# Fitting an antibody to the surface of HPr

The surface this antibody covers is a patch of hydrophobic helical side chains, bordered by strands and loops that carry several aspartates. It belongs to an HPr family phosphocarrier protein from Bacillota, and the binder is an Fv, a pair of heavy and light variable domains.

Target sequence: MKNRKIKINLKNPERIKDFLKTVEKYKSDIDIMTDRATIDAKSIIGIFALDLTDDIYVQIISDNVAECRKFEAEMEQFR

Starting Fv: VH: EVQLQQSGPELVKPGASVKISCKASGYTFTRYSMHWVKQSHGKSLEWVGYTFPEIDATGYNQKFKSKATLTLDNSSRTAYMELRSLTSEDSAVYYCVRLESLNNYSIFQYWGQGTTLTVSS VL: DIKMTQSPSSMYASLGERVTITCKASQGIYNRLSWFQQKPGKSPKTLIYRANSLVDGVPSRFSGSGSGQDYSLTISSLEYEDMGIYYCLQLYSDALTFGAGTKLELK

Predicted starting complex, target first:
Amino acid sequence: MKNRKIKINLKNPERIKDFLKTVEKYKSDIDIMTDRATIDAKSIIGIFALDLTDDIYVQIISDNVAECRKFEAEMEQFR
Amino acid sequence: EVQLQQSGPELVKPGASVKISCKASGYTFTRYSMHWVKQSHGKSLEWVGYTFPEIDATGYNQKFKSKATLTLDNSSRTAYMELRSLTSEDSAVYYCVRLESLNNYSIFQYWGQGTTLTVSS
Amino acid sequence: DIKMTQSPSSMYASLGERVTITCKASQGIYNRLSWFQQKPGKSPKTLIYRANSLVDGVPSRFSGSGSGQDYSLTISSLEYEDMGIYYCLQLYSDALTFGAGTKLELK
């Protein structure tokens, strides 16, 4: 099940490091996407292939409402 | 022009260690991750891992975590792969390759010339 | 790890023939697939990225297609210089994995 896409900003290396630490705690799959690409949000290699100045969205793939709410709350720091 | 120049061939005995270098030129070394690929028997390709200077990050294929150590020297624009406790299974050609982004997709466009490692008794 | 099943492992083809090589991923990889050519004694060379996008300088007789789990590389009219080994690579997960390779030889 796919959840709401959340717009985030990963425009510098420290945000990328913090983002990876945050998403690795989740067992559910998390996608990062742009207009033209979808990658595994837990993949540092994939993230560094993106143009990080473009609009970037994340989406957790989870049926667990509590997990989804926690994810949305944690993504606020990356807006 | 982007160039990756690897150190020369190595002939070593089992149990030894070897350090292979990959010297980069023609680009801002710190802005790109450097990756290593093993080619066994002239065909089989395996990804070993990467270094990324910009964020001081290193990552490994789990298969190689106990075998390889990846390092870099920003001042000389050189990436290194050390392989330890060598066996005949480590005999291969090893490539460095730069990962880059093209239209938001990962691409391996610039490869080193390869370093042949032969481990024999 | 995402397994890449590449076929055939080897093939013979004539000059001017249409050649197709396939890769199947063990899960969807969202077109994060590259095709490489390796000529004898040389480093691999990327032909195609994002499943179907030609790298600048690669001849137009090469094309890529597919989506989801199933991908193909096609050479529309084989040339002598196309001999070598062809590989697919998935770059969707951080555990990068290659297909086993396809050795292409002229008849």

All structures and binding outcomes here are computed predictions, and none comes from an experiment. Each step changes the best design so far, called the reference, and is judged against it. Binder residues are labelled heavy or light, and numbering runs sequentially along each chain, without an antibody numbering scheme.

## Heavy-chain loops H3 and H1

Step 1 makes the change heavy N104H in CDR-H3. The starting Fv has no reliable placement on the target, so the asparagine has no contacts to assign. Following this change, the target is predicted to be bound less well than by the reference. The variant's placement is also uncertain, leaving no structural explanation, and the asparagine stays.

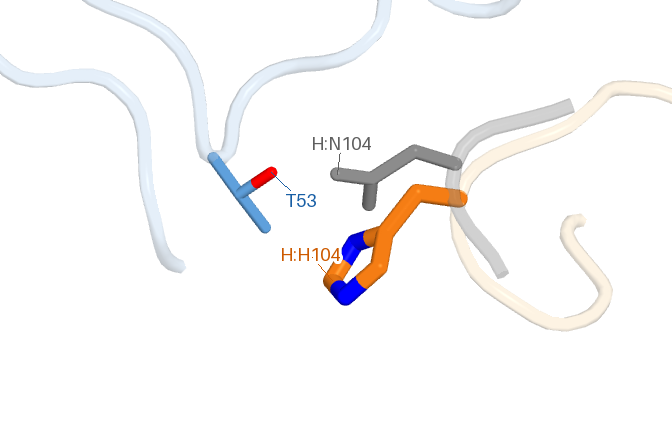
Heavy N104H, with the old binder laid onto the new pose, the old side chain in gray, the new one in orange and target T53 in blue. Throughout, dashed lines are the polar contacts of just the one model drawn; the text goes by what most predictions agree on, which may be fewer bonds.

Step 2 tries heavy F29S in CDR-H1, where the phenylalanine's contacts are likewise unknown. Applied to this binder, the change is predicted to be highly beneficial, and the variant becomes the reference. The Fv now takes a defined position, although the serine makes no lasting contact with the target. A phenylalanine here usually tucks beneath the loop, so its removal may act indirectly by reshaping CDR-H1.

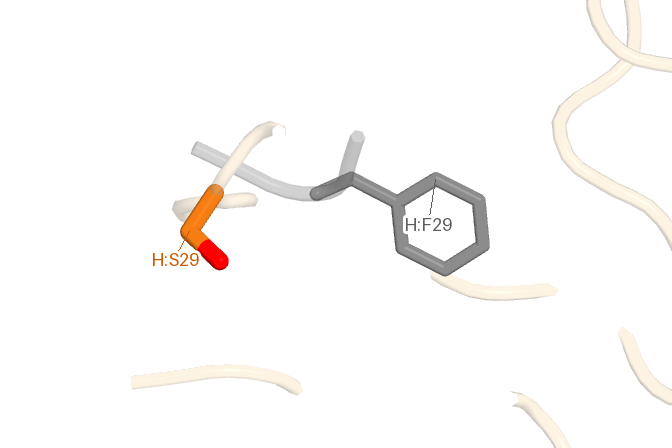
Heavy F29S, with no target residue near enough to draw.

## Around target I45 and F48

Step 3 combines heavy R31Y with light Y92L and D94Q. Heavy R31 rests on target F48, and light Y92 on target I39 and D40. Light D94 lies against target S43 and I45, hydrogen-bonding to S43 and the backbone of I44 and I45. Relative to the reference, the trio greatly weakens the predicted association and is dropped. The Fv loses its defined position, and no single change can be blamed.

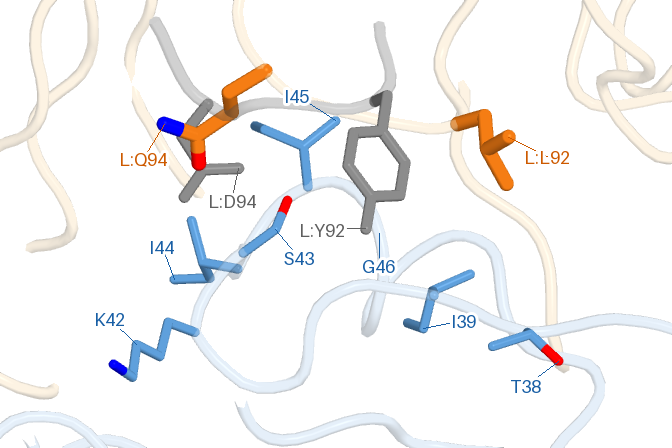
Light D94Q and Y92L, with target T38, I39 and K42 through G46.

Step 4 introduces heavy Y105W, heavy S106W and light L96W. Heavy Y105 grazes target R36 and A49, heavy S106 hydrogen-bonds to the backbone of target I45, and light L96 packs against that same isoleucine. Against the reference, this variant loses heavily on predicted affinity. It cannot be placed reliably, perhaps because the indole rings together add more bulk than the interface can hold.

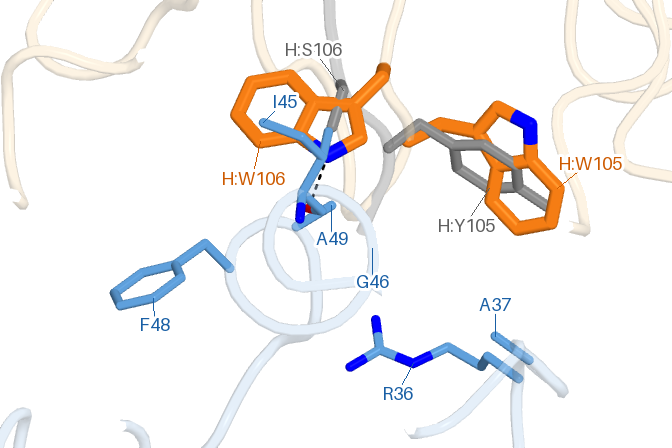
Heavy S106W and Y105W, with target R36, A37, I45, G46, F48 and A49.

## CDR-H2 and the target helices

Step 5 makes heavy I55L, at an isoleucine touching target P13, K17, I44 and F48. The computed effect on binding is strongly positive, and the leucine is carried forward. It keeps those partners and also reaches target I16. Elsewhere, heavy F52 gains target I45, heavy S101 gains target F48, and heavy N104 forms a backbone-to-backbone hydrogen bond with target A49, while heavy S106 loses its bond to target I45. Moving the side chain's branch one carbon outward probably lets it sit more snugly against the helices.

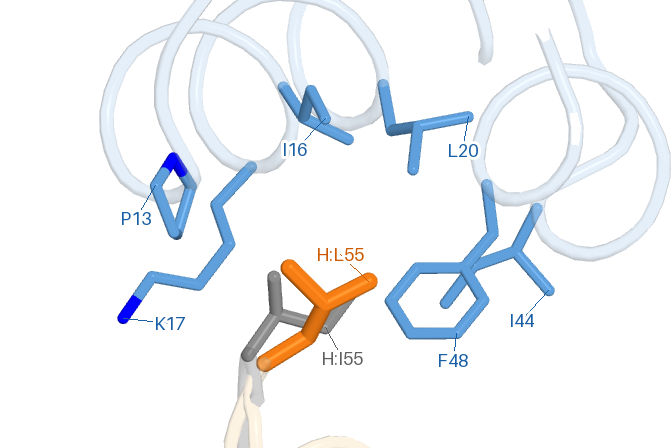
Heavy I55L among target P13, I16, K17, L20, I44 and F48.

Step 6 tests heavy F52I, replacing a ring that lies across target I44, I45 and F48. The binder bearing it is expected to stick less well than the reference. The isoleucine retains target I44 and F48 but misses I45, and heavy L99 loses I45 too. The phenyl ring seems better shaped to span this patch.

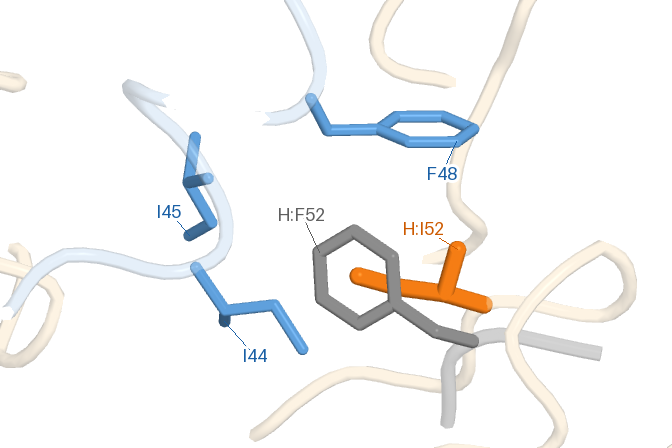
Heavy F52I, with target I44, I45 and F48.

## The strand edge and the hydrophobic centre

Step 7 makes light R32N in CDR-L1, where the arginine only brushes target A37, T38 and I39. Following this change, the target is predicted to be held less tightly. The asparagine hydrogen-bonds to the backbone of target T38, and light Y92 to target D31, but the Fv gives up some packing on target P13, F48 and I44. Hydrogen bonds at the rim compete with water and may not repay that loss.

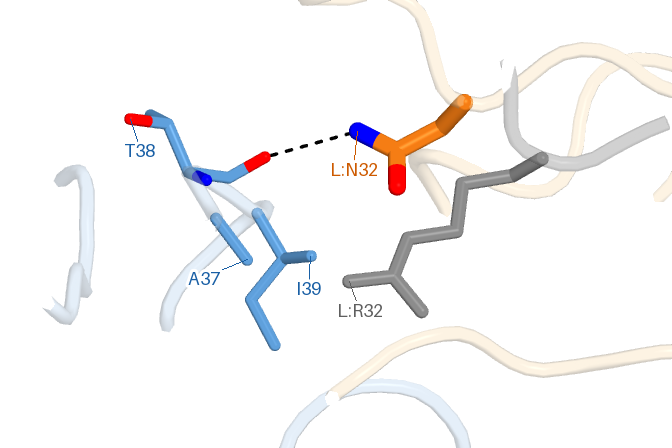
Light R32N beside target A37, T38 and I39.

Step 8 joins heavy F52W, E54M and S101A. In the reference, heavy F52 covers target I44, I45 and F48, heavy E54 meets target P13 and F48, and heavy S101 meets target F48 and A49. The set is predicted to be very detrimental to binding. The tryptophan lacks the contact with target I45, the methionine keeps only P13 and the alanine only F48. Heavy S33 and L99 move onto target F48 as heavy L55 leaves it. This suggests a less favorable repacking of the centre, though the three changes cannot be separated.

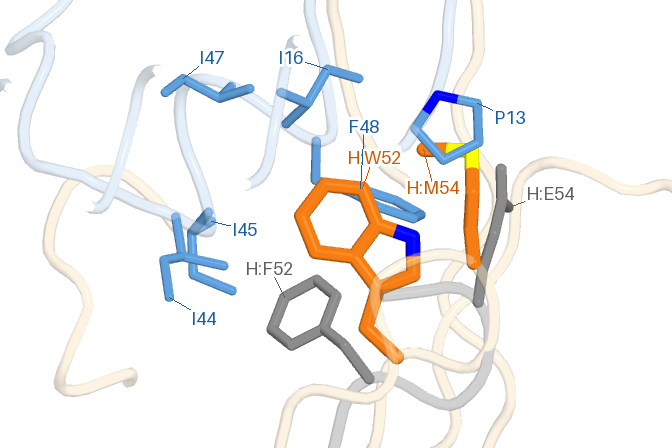
Heavy F52W and E54M, with target P13, I16, I44, I45, I47 and F48.

Step 9 takes light L96W alone, replacing the leucine against target I45. Relative to the reference, it sharply weakens the modelled association. The tryptophan hardly reaches I45. Some contacts appear elsewhere, but heavy F52 leaves target I45, and heavy S101 and N104 lose their hold on target A49. The large ring probably nudges the Fv out of position, and may also have contributed to the result of step 4.

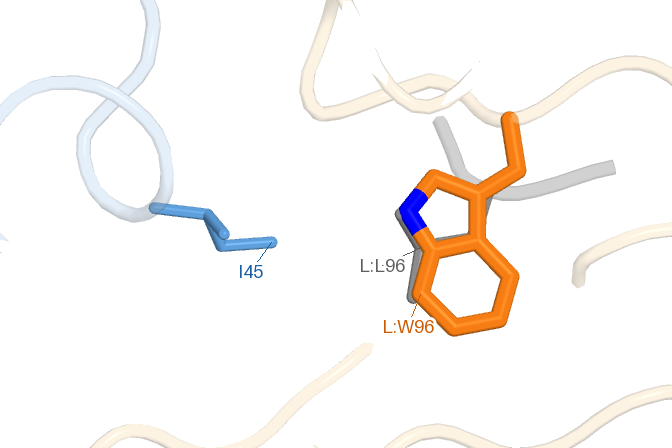
Light L96W, with target I45.

## CDR-L3 and the region of target D40

Step 10 tries light Y92N, at the tyrosine lying on target I39 and D40. Against the reference, the variant loses on computed affinity. The asparagine merely skims target S43, and although light R32 picks up target I39, heavy N104 stops packing against target D51. A short amide apparently cannot cover the strand as the ring does.

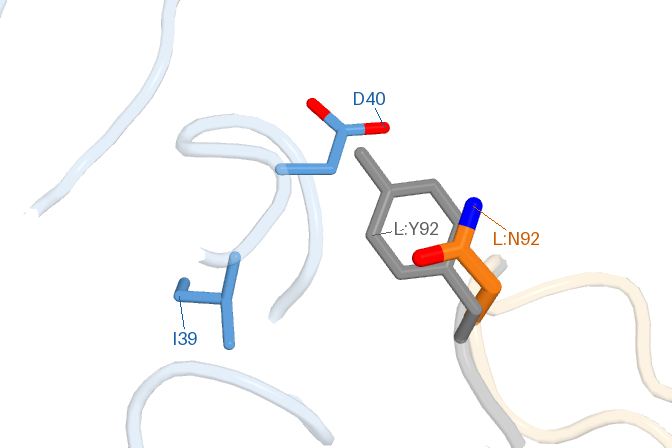
Light Y92N, with target I39 and D40.

Step 11 makes light S93K, at a serine with no persistent target contact. The predicted effect on binding is positive, and the lysine joins the reference. It forms salt bridges with target D29 and D40 and packs against D40. Heavy H35 also gains target I45, and heavy L55 gains a hydrogen bond from its backbone to target K17, while light D94 loses its bond to target S43. The likely benefit is a positive charge on a side chain long enough to reach the acidic pair.

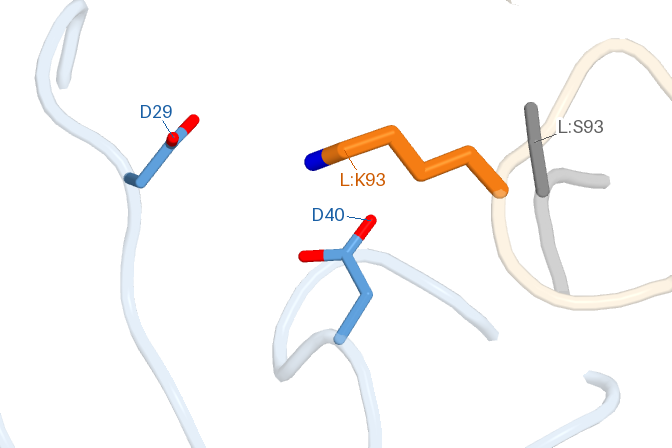
Light S93K, with target D29 and D40.

## CDR-H3 and CDR-L3 along the central helix

Step 12 tests heavy Y105L, where the tyrosine has only a glancing contact with target A49. The binder bearing it is expected to stick far less well than the reference. The leucine touches A49 just as lightly, while heavy L55 loses its bond to target K17 and heavy N104 leaves target A37. The local contacts do not explain so large a drop; the tyrosine may support the loop's shape.

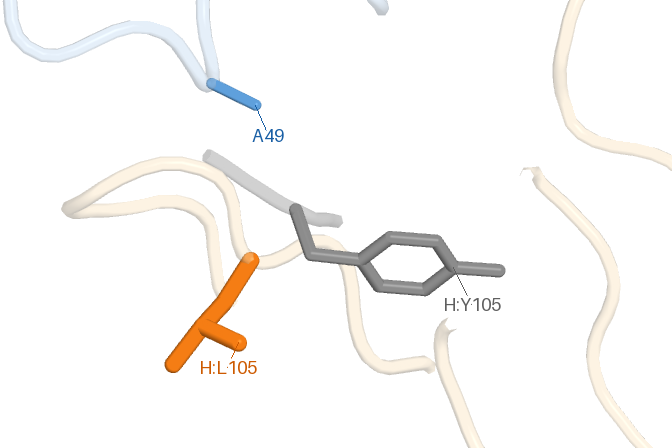
Heavy Y105L, with target A49.

Step 13 makes heavy N104S. The asparagine rests on target A37, shares a backbone hydrogen bond with target A49 and bonds to the backbone of target D51. Following the change, the target is predicted to be bound about as well, and the reference stands. Serine keeps only the bond to A49, which needs no particular side chain and may be what matters most here. That does not mean any residue will do, since histidine fared worse in the starting Fv.

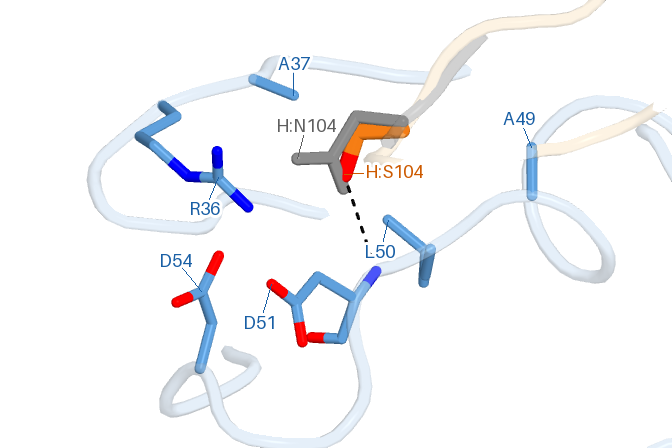
Heavy N104S, with target R36, A37, A49, L50, D51 and D54.

Step 14 combines heavy L102F and I107L with light D94L. Heavy L102 grazes target A49, heavy I107 has no consistent target partner, and light D94 by now only brushes target K42 through I45. Applied together, the changes are predicted to be beneficial, and all three are kept. The heavy-chain replacements engage the target no more than before, whereas light L94 packs against target S43 and I45. Trading a poorly paired charge for a hydrophobic side chain is a plausible cause, but no variant isolates it.

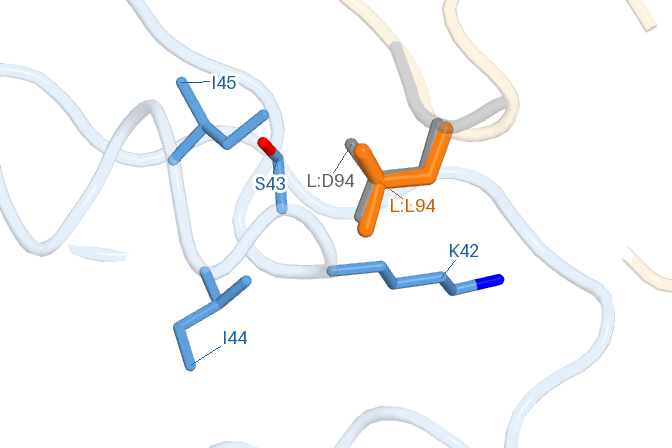
Light D94L, with target K42, S43, I44 and I45.

## Across the heavy and light contact surfaces

Step 15 brings together heavy L55I, light Y92R and light K93S. Heavy L55 contacts target P13, I16, K17, I44 and F48, light Y92 covers target I39 and D40, and light K93 pairs with target D29 and D40. Relative to the reference, the combination greatly weakens the computed association. The arginine keeps the tyrosine's packing and adds a salt bridge to target D31 and hydrogen bonds to the backbone of T38 and I39. However, the isoleucine loses target I16 and K17, and the serine offers only a hydrogen bond to D40. Undoing two earlier gains probably accounts for the drop, while the arginine's own effect remains unknown.

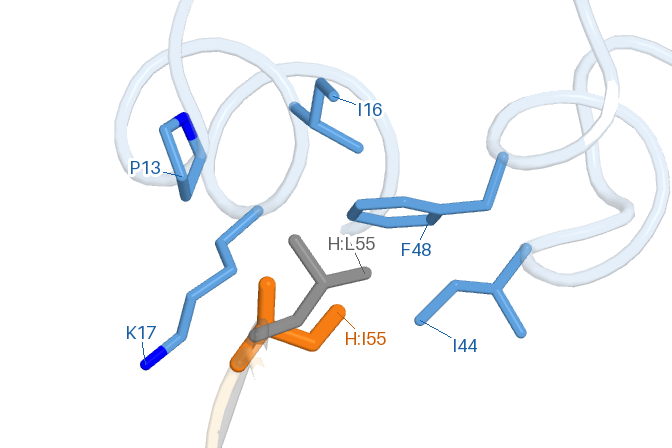
Heavy L55I, with target P13, I16, K17, I44 and F48.

Step 16 tries light A95P, at a CDR-L3 alanine without a stable target contact. Against the reference, the variant loses by a wide margin on predicted affinity. Proline makes no stable contact either, yet heavy L55 trades target I16 and its hydrogen bond to K17 for packing on K17, and heavy S101 leaves target A49. Proline restricts the backbone, so an altered loop may shift how the whole Fv sits.

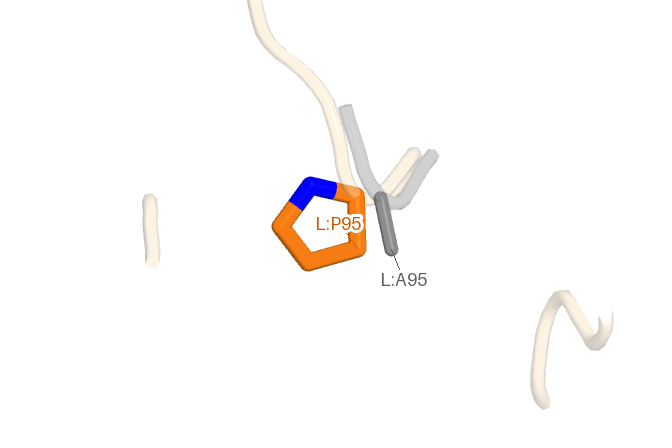
Light A95P, with no target residue close enough to show.

Step 17 makes heavy L99Q in CDR-H3, where the leucine presses on target I45. The modelled effect on binding is strongly negative. Glutamine scarcely touches I45, and the losses spread: heavy F52 leaves target I45, heavy L55 leaves target I16, and heavy R31 loses its hydrogen bond to the backbone of target F48. A polar amide seems poorly suited to this hydrophobic cluster.

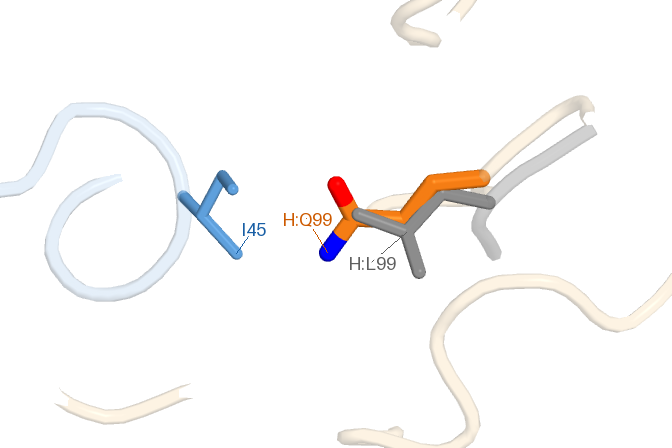
Heavy L99Q, with target I45.

Step 18 tests heavy N103S, at an asparagine that just reaches target A49. The binder bearing it is predicted to stick much less well than the reference. The serine has faint contacts with target R36, A49 and D51, while heavy F52, S101 and N104 lose their packing on target I45, A49 and A37, respectively. The asparagine's own contacts explain little, so it may serve to brace CDR-H3.

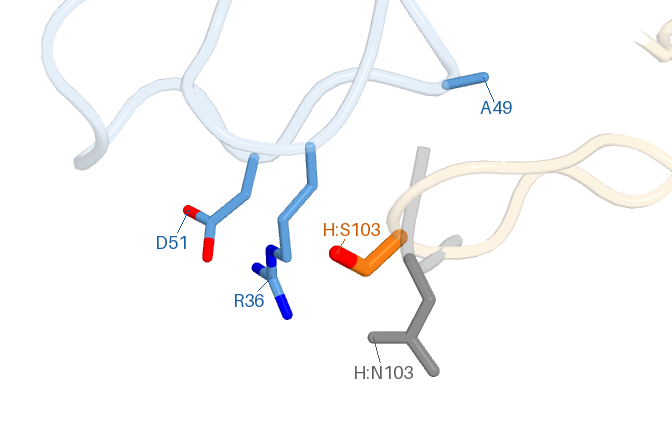
Heavy N103S, with target R36, A49 and D51.

## The interface as a whole

The best design overall is the reference from step 14, carrying heavy F29S, I55L, L102F and I107L with light S93K and D94L. It is predicted to bind far better than the starting Fv, and its interface is modelled with confidence.

Final Fv: VH: EVQLQQSGPELVKPGASVKISCKASGYTSTRYSMHWVKQSHGKSLEWVGYTFPELDATGYNQKFKSKATLTLDNSSRTAYMELRSLTSEDSAVYYCVRLESFNNYSLFQYWGQGTTLTVSS VL: DIKMTQSPSSMYASLGERVTITCKASQGIYNRLSWFQQKPGKSPKTLIYRANSLVDGVPSRFSGSGSGQDYSLTISSLEYEDMGIYYCLQLYKLALTFGAGTKLELK

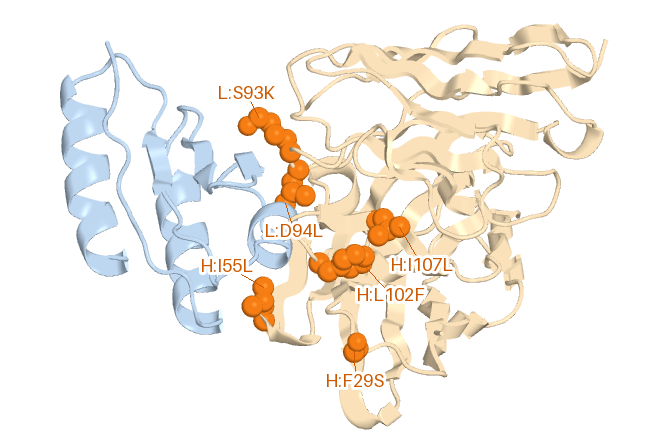
The final complex, with the target in pale blue, the binder in pale orange and the side chains that differ from the start as orange spheres.

The predictions favor a closely fitted hydrophobic cover for target I44, I45 and F48. That means phenylalanine at heavy 52 to span them, leucine at heavy 55 to extend toward target P13 and I16, and leucines at heavy 99 and light 96 against target I45. Leucine at light 94 fits the same pattern, though its benefit is seen only alongside other changes. Heavy R31, H35, Y50, E54 and S101 complete the cover.

At the rim, they favor tyrosine at light 92 over target I39 and D40, and a long, positive side chain at light 93 for target D29 and D40. Heavy 104 meets target A49 through its backbone and accepts serine as well as asparagine. Residues with little direct contact matter too, with serine preferred at heavy 29, asparagine at heavy 103 and tyrosine at heavy 105.

The models argue against tryptophan at light 96, proline at light 95, a polar side chain at heavy 99, and new hydrogen bonds at the edge that come at the cost of packing in the centre.